Researcher: The target is a Pyridoxamine 5'-phosphate oxidase N-terminal domain-containing protein from the Asgard group.

Target sequence: MKCMKIEDVIDYFKTQPLMYLATIDGDKPKVRPMTLIYHKDTCWFVSIAGRKKIKELEANSFVEFAINPQDREDMSTIRGTGKTILIDDAEIRQDLANAIPWFDGYWESAEDPRFYLYKIDLEKISVQIPVKRDIHIFDLKTGDTEIKSE

Starting binder sequence: NREEELRAELRAVAQEFIQYVAENSGKEEAREVARLIMLELEDFLDEDDPDYELFSRAARRAYRRAERSGNHELAEILRRILELLELLIEEERQ

Predicted structure:
């Protein structure tokens, strides 16, 4: 029996998949499809000034995302939980602007005040294993792995 | 009214686009096409007040990429999105 390793999930993140990202708007959850950006061992996403999620994240930085890798038989629903950090650092913004091939379709430069860049400071990743009906939970703060039956 | 009907139809086609991308997550061209339009599509689905001209430009980039990759199914979904956006742009100008 092959044990799911966190590297297997990270390899999937490198495909920069569609994710459903949940935020909190006061006492109500909000969710929308977004692109997960994986770059330099970190998960990121972007937004544009004036979008509602920006104020949601300012008020409450906790997020959860879900990814459904329908092209895989060895894993299904991946969930990540953590906190977002708005990136103001000019070098990091330039690095991400260079790493995003479609950047120029939306922003003039990394200094564009409409360019919002978020790092996801992941705390836990879980992945559902379809054949075994197990969930593997990777605690990124402790390094522990837990396996639960579902 | 006509704008409300067009928005409802656009929402339905946008959901079809999302479903296609989710079901075809192993296809690199589907992921690439999605990245070109997702910021505007997500904005529309969040019921923000989108700039339909900007949305149309993003959709056109995505459409051209889908066509070049030979993914005609995805291109057809995007063509329908473009038609609805054109109608919405026209409706705003009246």
């Amino acid at each position: 029996m092959k044990c799911m390793k966190i590297e297997d999930v990270i390899d999937y993140f490198k495909t920069q998949p569609l994710m459903y990202l949940a935020t909190i708007d006061g006492d109500k959850p909000k969710v929308r499809p977004m692109t997960l950006i994986y770059h330099k061992d970190t998960c990121w996403f972007v937004s544009i000034a004036g979008r509602k999620k920006i104020k949601e994240l300012e008020a409450n930085s906790f997020v959860e995302f879900a990814i459904n890798p329908q092209d895989r038989e060895d894993m299904s629903t991946i969930r990540g939980t953590g906190k977002t950090i708005l990136i103001d650092d000019a070098e990091i913004r330039q690095d991400l602007a260079n790493a995003i091939p479609w950047f120029d379709g939306y922003w003039e430069s990394a200094e564009d005040p409409r360019f919002y860049l978020y790092k996801i400071d992941l705390e836990k990743i879980s992945v559902q294993i379809p054949v075994k009906r197990d969930i593997h939970i990777f605690d990124l703060k402790t390094g522990d792995t837990e396996i639960k039956s579902e | 009214n006509r704008e409300e009907e067009l928005r409802a139809e656009l929402r339905a086609v946008a959901q079809e686009f999302i479903q296609y991308v989710a079901e075809n997550s192993g296809k690199e061209e589907a992921r690439e096409v999605a990245r070109l339009i997702m910021l505007e599509l997500e904005d529309f689905l969040d019921e923000d007040d989108p700039d339909y001209e900007l949305f149309s430009r993003a959709a056109r980039r995505a459409y051209r990429r889908a066509e070049r990759s030979g993914n005609h199914e995805l291109a057809e979904i995007l063509r329908r999105i473009l038609e609805l956006l054109e109608l919405l742009i026209e409706e705003e100008r009246q």

All structures and binding outcomes discussed here are computed predictions, not measurements.

The first mutation is L39H, in the middle of the binder's helix 2. What does it do?

Modeller: L39H is predicted to diminish binding sharply, so the starting design remains the best design so far. The binder's L39 sits among the target's V46, I48, W102, Y106 and W107, and its backbone hydrogen-bonds to R51. The model does not place H39 with confidence, so its new contacts can't be read. A likely reason for the drop is that histidine is more polar than leucine and suits this largely oily pocket poorly.

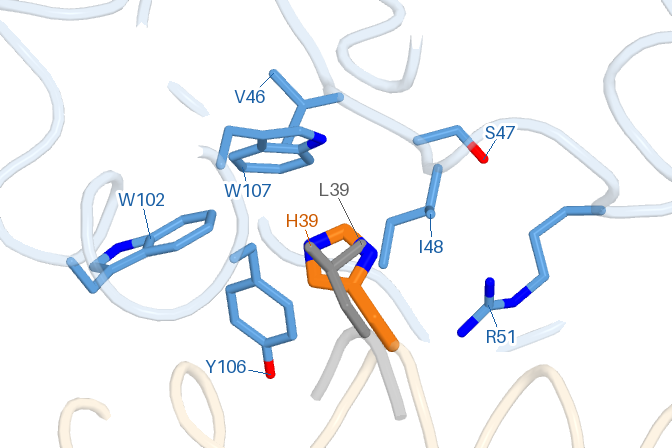
L39H, with the old side chain in gray, the new one in orange and target residues including I48, W102, Y106 and W107 in blue. Only one of the repeated predictions is pictured each time, with dashes for its possible hydrogen bonds; only those that persist from model to model count as bonds in the text.

Researcher: Next is D46G, near the end of helix 2. Does the binder tolerate glycine there?

Modeller: Predicted binding is much weaker, and the mutation is not kept. The binder's D46 forms a salt bridge with the target's R32, while G46 has no side chain to reach it and makes no steady contact. Nearby, the binder's E42 also loses its salt bridge with R51, though it now touches M34. Losing negative charge beside a positive target surface probably hurts, and glycine may also loosen the helix.

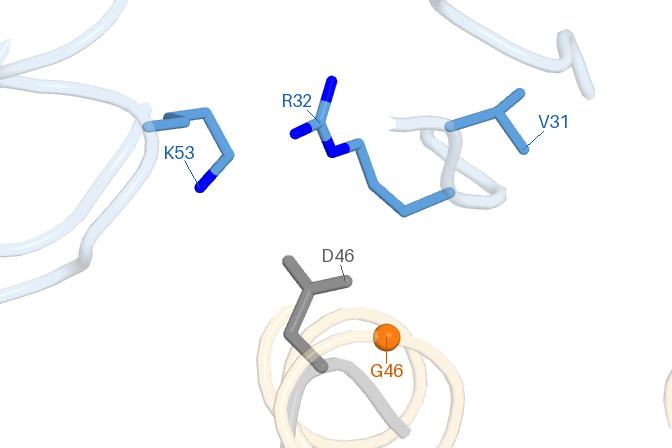
D46G beside the target's V31, R32 and K53.

Researcher: Back to position 39, this time with a larger oily side chain: L39F.

Modeller: Predicted affinity falls a long way, and L39 stays. F39 keeps every contact that L39 makes, including the backbone hydrogen bond to R51, and adds S47. The losses are around it: the binder's E40 and D43 both give up salt bridges with R51, and M38 leaves M34. Phenylalanine's extra bulk may be disturbing these neighbours, although the contacts alone don't prove it.

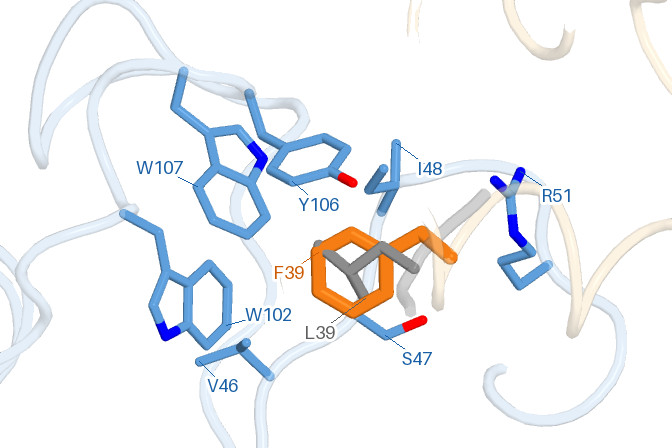
L39F among the target's V46, S47, I48, R51, W102, Y106 and W107.

Researcher: The next variant has two mutations, E23Y at the end of helix 1 and E42W in helix 2.

Modeller: Together they are predicted to diminish binding greatly, so neither is carried forward. Position 23 changes little, with both E23 and Y23 only grazing the target's Q70. At position 42, the glutamate's salt bridges with R51 and K53 disappear, and W42 lies against V31, R32 and P33 instead. The binder's D46 also loses its salt bridge with R32. Swapping an acid for an uncharged ring near three basic residues is a plausible cause, but the pair can't be separated.

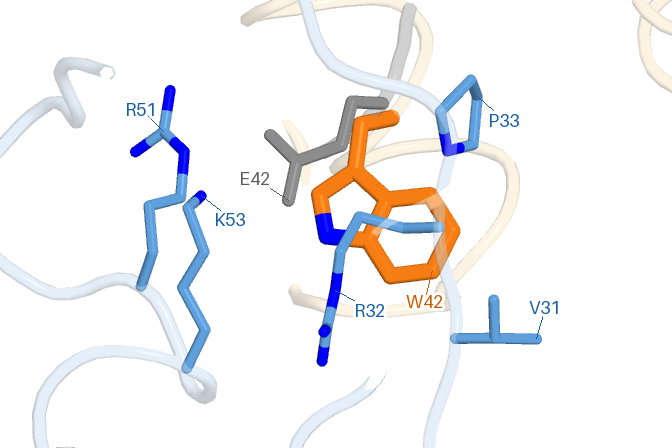
E42W near the target's V31, R32, P33, R51 and K53.

Researcher: What about A22L in helix 1 combined with E42P in helix 2?

Modeller: Predicted binding is essentially unchanged, and the best design so far stays as it was. L22 reaches the target's L18 and Y20, where A22 made only slight contact. P42 rests on P33 but gives up E42's salt bridges with R51 and K53, and D46 again loses R32. In exchange, the binder's D43 gains a salt bridge with K53. Those gains may offset the lost charge pairs, so losing E42's acid need not always be costly.

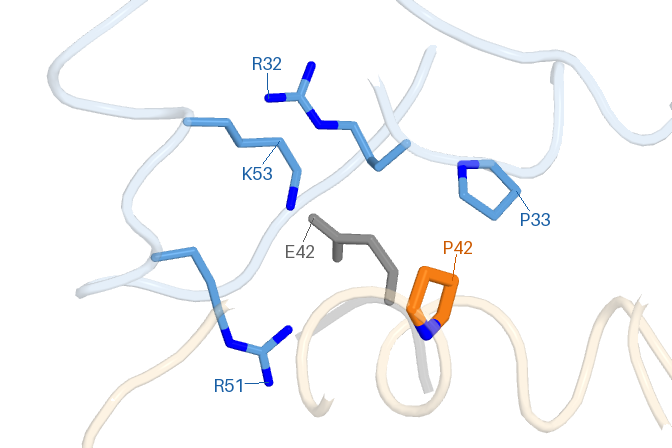
E42P with the target's R32, P33, R51 and K53.

Researcher: Now L39I, a close relative of leucine, together with R61N in helix 3.

Modeller: Predicted affinity is far lower, and both mutations are dropped. I39 touches the same five target side chains as L39, but the backbone hydrogen bond to R51 is gone. N61 loses R61's contact with G105. Elsewhere, the binder's E42 and D48 lose salt bridges with R51 and K52. Isoleucine is as oily as leucine but differently shaped, which may matter here, though R61N could share the blame.

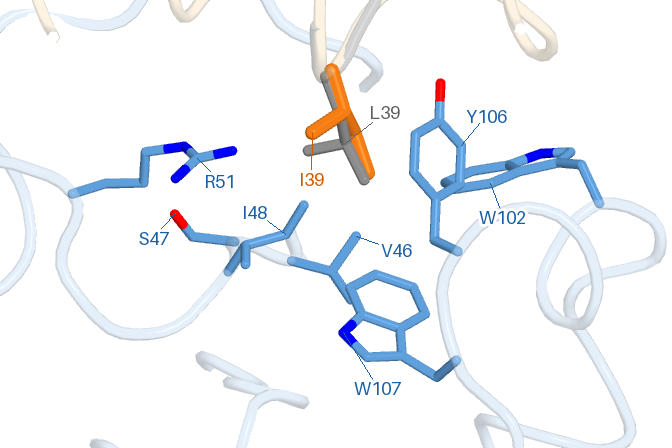
L39I beside the target's V46, S47, I48, R51, W102, Y106 and W107.

Researcher: I37H is a single mutation, also in helix 2. How does it fare?

Modeller: It is predicted to reduce binding severely, so I37 remains. Direct contact hardly explains this, since both I37 and H37 only brush the target's Y106. The visible losses are at a distance: the binder's E42 no longer pairs with R51, nor D48 with K52. Putting a polar ring in place of an oily side chain may unsettle the helix, but that is a tentative reading.

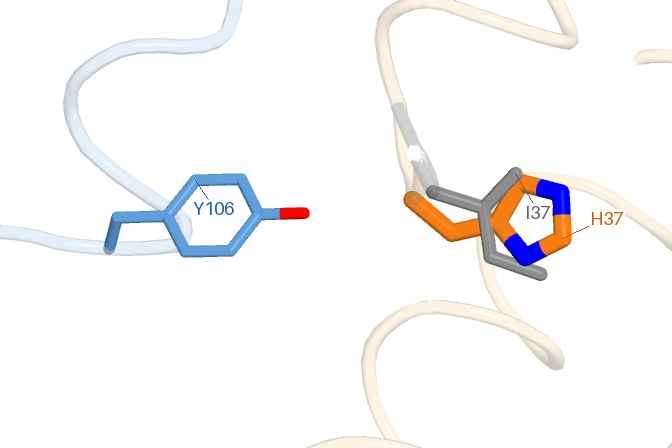
I37H close to the target's Y106.

Researcher: The next pair is I18L in helix 1 and E40F in helix 2.

Modeller: Predicted binding is stronger, and both mutations are carried forward into the new best design so far. L18 of the binder keeps I18's contact with P33 and adds the target's own L18. F40 stays against Y106 but gives up E40's salt bridge with R51, which still has the binder's E42 and D43 as acidic partners. Binder residues Q19 and A22 also gain hydrogen bonds to Q70. An aromatic ring plausibly suits Y106, but the pair shares the credit.

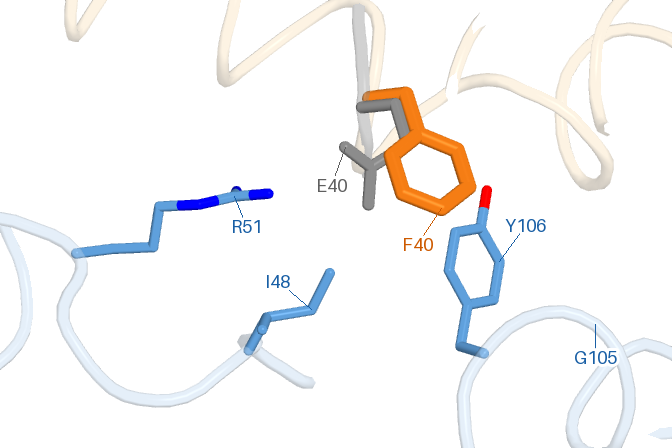
E40F with the target's I48, R51, G105 and Y106.

Researcher: On that new background, what does A58N do in helix 3?

Modeller: Predicted binding is reduced, and A58 is retained. This happens despite new local contacts: A58 has no steady contact, whereas N58 hydrogen-bonds to the backbone of G105 and touches Y106. Across the interface, the binder's Q19 and A22 lose their hydrogen bonds to Q70, and V21 leaves the target's L18. Asparagine is larger than alanine, so its gain may come at the expense of helix 1's fit.

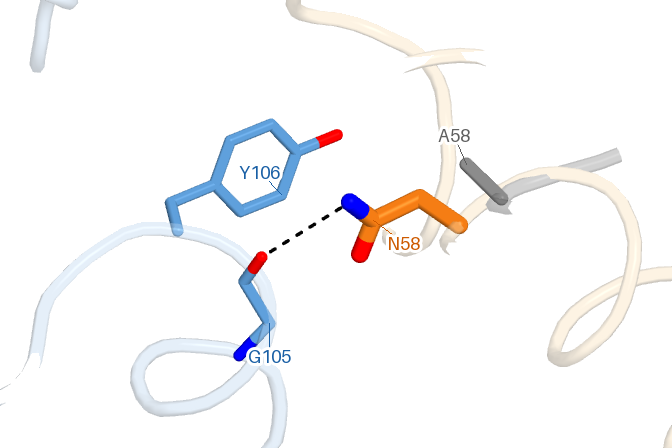
A58N at the target's G105 and Y106.

Researcher: D43W replaces an acid in helix 2 with a large aromatic. What is the result?

Modeller: Predicted affinity drops heavily, and the mutation is rejected. D43 forms a salt bridge with the target's R51. W43 still lies against R51 and also reaches I48, but it can't replace the charge pair. The binder's L18 and V21 lose contact with the target's L18 as well. The missing negative charge is the likeliest reason, since the extra surface contact does not rescue the variant.

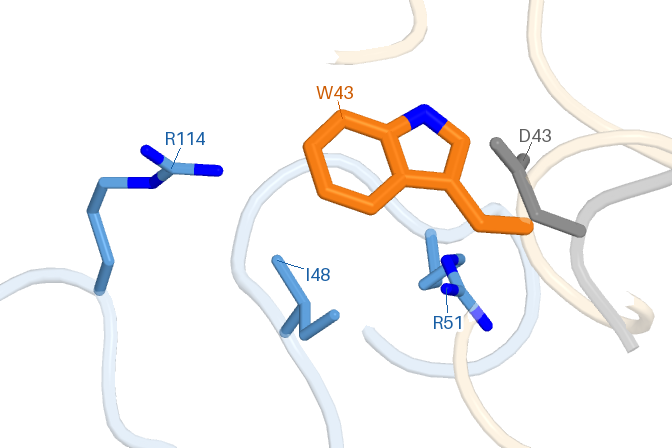
D43W near the target's I48, R51 and R114.

Researcher: Consider E42Y in helix 2 with R61L in helix 3.

Modeller: This variant is predicted to bind much more weakly, so E42 and R61 both stay. Y42 makes a hydrogen bond to R32 and rests on P33, but E42's salt bridges with R51 and K53 are lost. L61 makes no steady contact, where R61 had only a light one with G105. Binder residues L18, Q19 and V21 also lose contacts. Tyrosine is polar but carries no negative charge, which may be why it does not stand in for glutamate here.

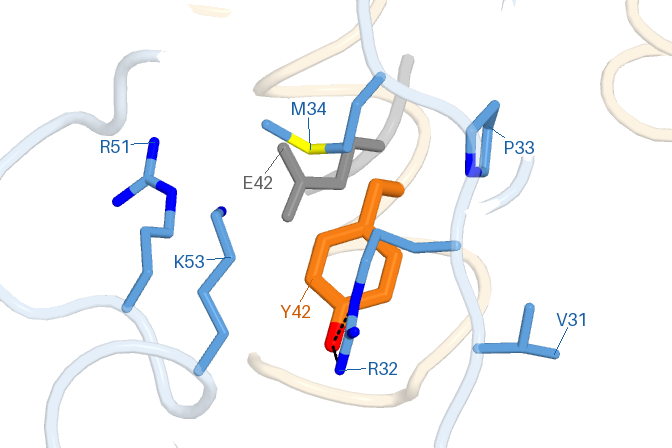
E42Y beside the target's V31, R32, P33, M34, R51 and K53.

Researcher: And N24T, in the loop after helix 1, with R35T in helix 2?

Modeller: Predicted binding is weaker, and the best design so far is unchanged. R35's side chain hydrogen-bonds to the backbone of the target's T15 and Q16 and lies along Q16, T35 and W102. T35 of the binder keeps only W102 and the backbone hydrogen bond to Y106. T24 loses N24's slight contact with D71. The shorter side chain probably leaves too much unreplaced at position 35, though N24T may contribute.

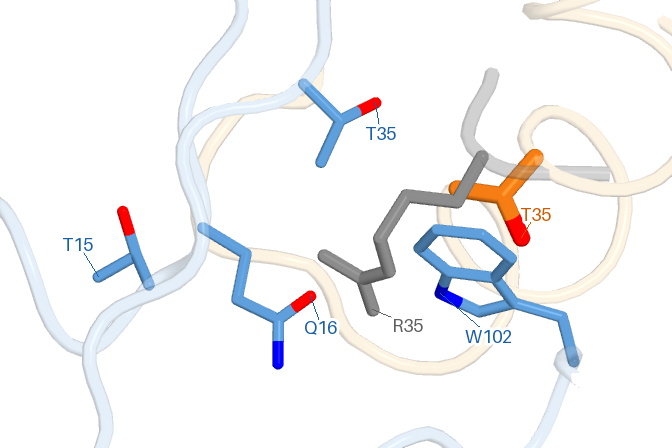
R35T with the target's T15, Q16, T35 and W102.

Researcher: Two more mutations sit close together: E23S at the end of helix 1 and G26H in the loop.

Modeller: Predicted affinity is lower, and neither mutation is adopted. S23 makes the same faint contact with Q70 and D71 as E23. H26 keeps G26's backbone hydrogen bond to D71 and adds one from its side chain. Even so, the binder's A22 loses its backbone pairing with Q70, and V21 and S25 lose contacts. A bulky ring in place of glycine may strain this loop, but the two effects can't be told apart.

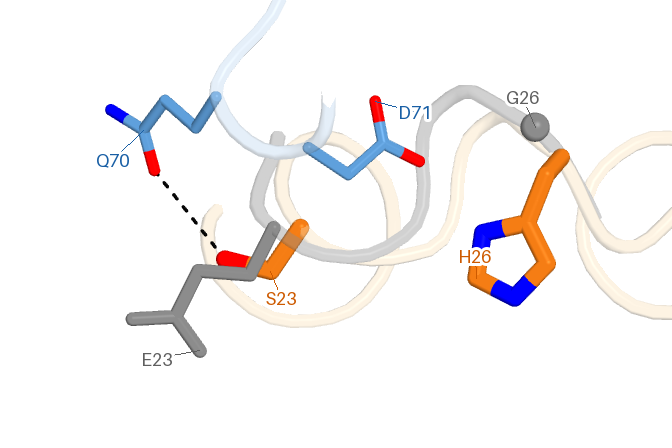
G26H and E23S near the target's Q70 and D71.

Researcher: M38I and F40L both trim or reshape oily side chains in helix 2. Do they help?

Modeller: They are predicted to diminish binding, and M38 and F40 remain. I38 keeps the target's L18 and P33 and its backbone hydrogen bond to Y106, but loses M34. L40 still meets Y106 and gains I48. The binder's A22 also moves off Q70. L40 lacks the aromatic ring that F40 sets against Y106, which may matter, but M38I could be equally responsible.

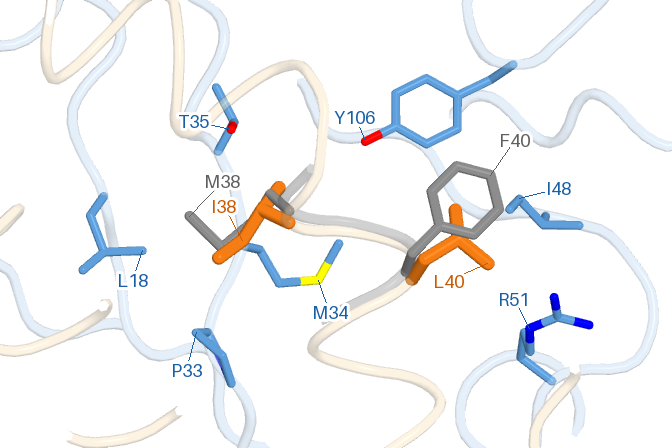
M38I and F40L among the target's L18, P33, M34, T35, I48, R51 and Y106.

Researcher: What follows from R31W in helix 2 with E47R in the loop after it?

Modeller: Predicted binding is far weaker, and both are discarded. W31 loses R31's hydrogen bond to the backbone of the target's T15 and rests on Q16 instead. E47 had touched R51 and K52, but R47 brings a positive charge close to R51. The binder's A22 and S25 also lose backbone hydrogen bonds to Q70 and D71. Like charges repel, so R47 is a reasonable suspect, with R31W not excluded.

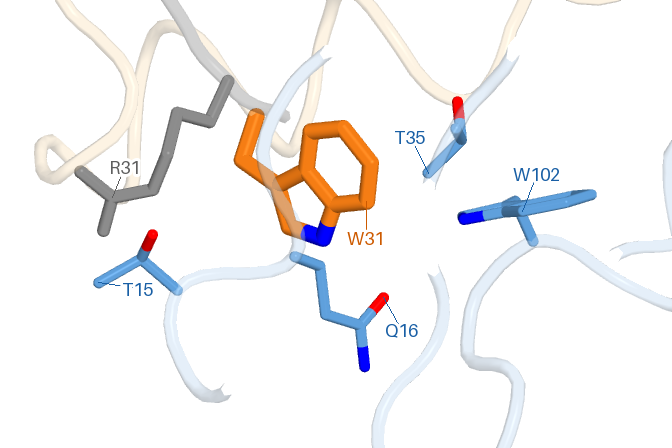
R31W beside the target's T15, Q16, T35 and W102.

Researcher: Next, R35Y comes with L39V, both in helix 2.

Modeller: The pair is predicted to cut binding substantially, so neither is kept. Y35 preserves most of R35's contacts, losing only the hydrogen bond to the backbone of Q16. V39 gives up more: W107 and the backbone hydrogen bond to R51. Valine is smaller than leucine and probably fills the pocket less well, but Y35's contribution remains unknown.

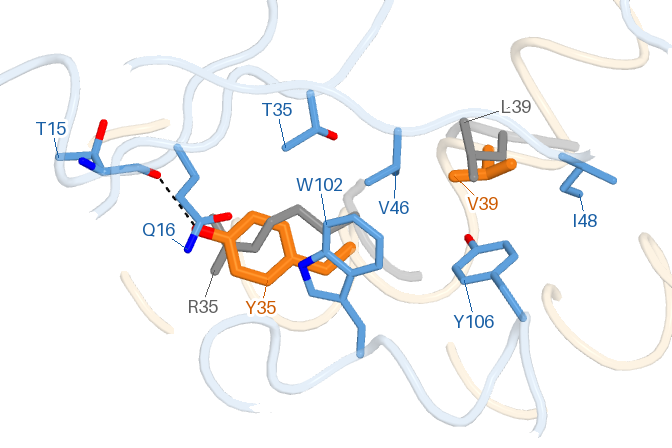
R35Y and L39V with the target's T15, Q16, T35, V46, I48, W102 and Y106.

Researcher: A22T is tested alone in helix 1. Is a slightly larger, polar residue acceptable?

Modeller: Predicted binding is reduced, and A22 stays. T22 still touches the target's Q70, but the backbone-to-backbone hydrogen bond is lost. Binder residues Q19, V21 and S25 lose contacts too, while D43 gains a salt bridge with K53. The added bulk may shift helix 1 slightly away from its best fit.

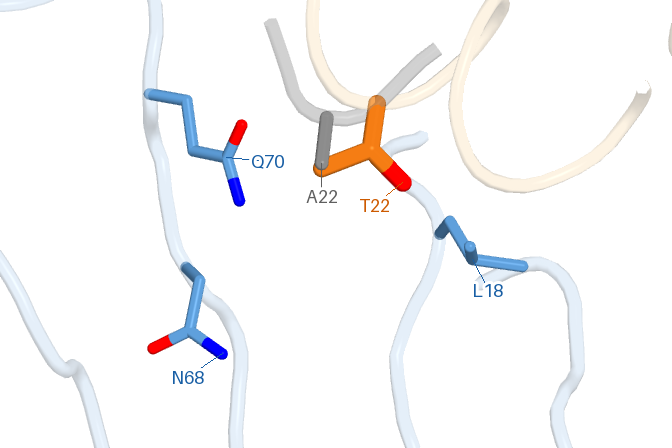
A22T near the target's L18, N68 and Q70.

Researcher: Position 35 comes up again, now with R35N alone.

Modeller: R35N is predicted to boost binding, and it is carried forward as the best design so far. N35 gives up R35's hydrogen bonds to the backbone of T15 and Q16, but gains one to the target's T35. It keeps its contacts with T35 and W102 and its backbone hydrogen bond to Y106. The binder's S25 now bonds to T15, and E32 reaches P101. A short, uncharged amide appears to suit the polar T35 better than a long, charged arginine.

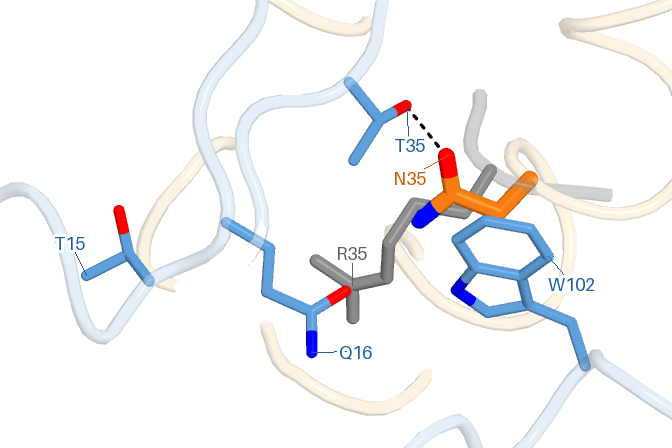
R35N with the target's T15, Q16, T35 and W102.

Researcher: Which design is the overall best, and how does it compare with the start?

Modeller: It is the starting design with I18L, E40F and R35N, and its predicted affinity is far higher than the start's.

Final binder sequence: NREEELRAELRAVAQEFLQYVAENSGKEEAREVANLIMLFLEDFLDEDDPDYELFSRAARRAYRRAERSGNHELAEILRRILELLELLIEEERQ

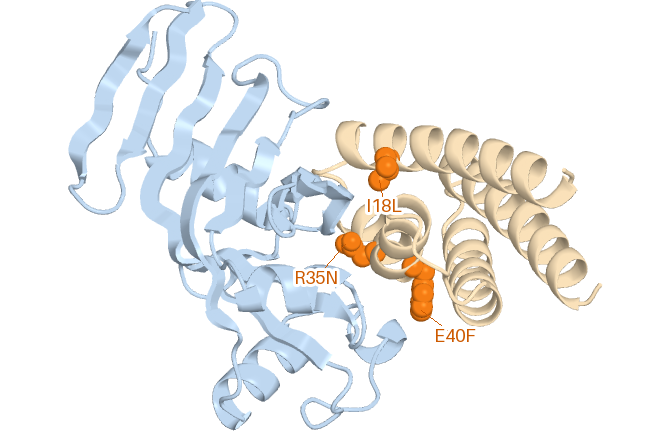
The whole final complex, with the target in pale blue, the binder in pale orange and the side chains changed from the start as orange spheres.

Researcher: What, then, does this target want from a binder?

Modeller: The predictions favor a helix 2 with an oily centre and an acidic end. Position 39 wants leucine, facing I48, Y106 and W107: histidine and phenylalanine each fail alone, and isoleucine and valine fail in pairs. Position 37 should stay oily, and methionine is the safer choice at 38. At 40, phenylalanine against Y106 looks favorable, though it arrives with I18L.

Further along, D43 and D46 should keep their negative charge opposite R51 and R32. E42 and D48 add salt bridges with R51, K53 and K52. E42 is less clear-cut, because proline there, paired with A22L, leaves predicted binding unchanged, while both aromatic replacements accompany large drops. Avoid adding positive charge near R51.

Position 35 favors a short, polar asparagine that can bond to T35. In helix 1, leucine at 18 meets the target's L18 and P33, and a small alanine at 22 allows backbone pairing with Q70. Keeping glycine at 26 and alanine at 58 also looks prudent. New contacts alone are a poor guide: several variants gain them and are still predicted to bind less well.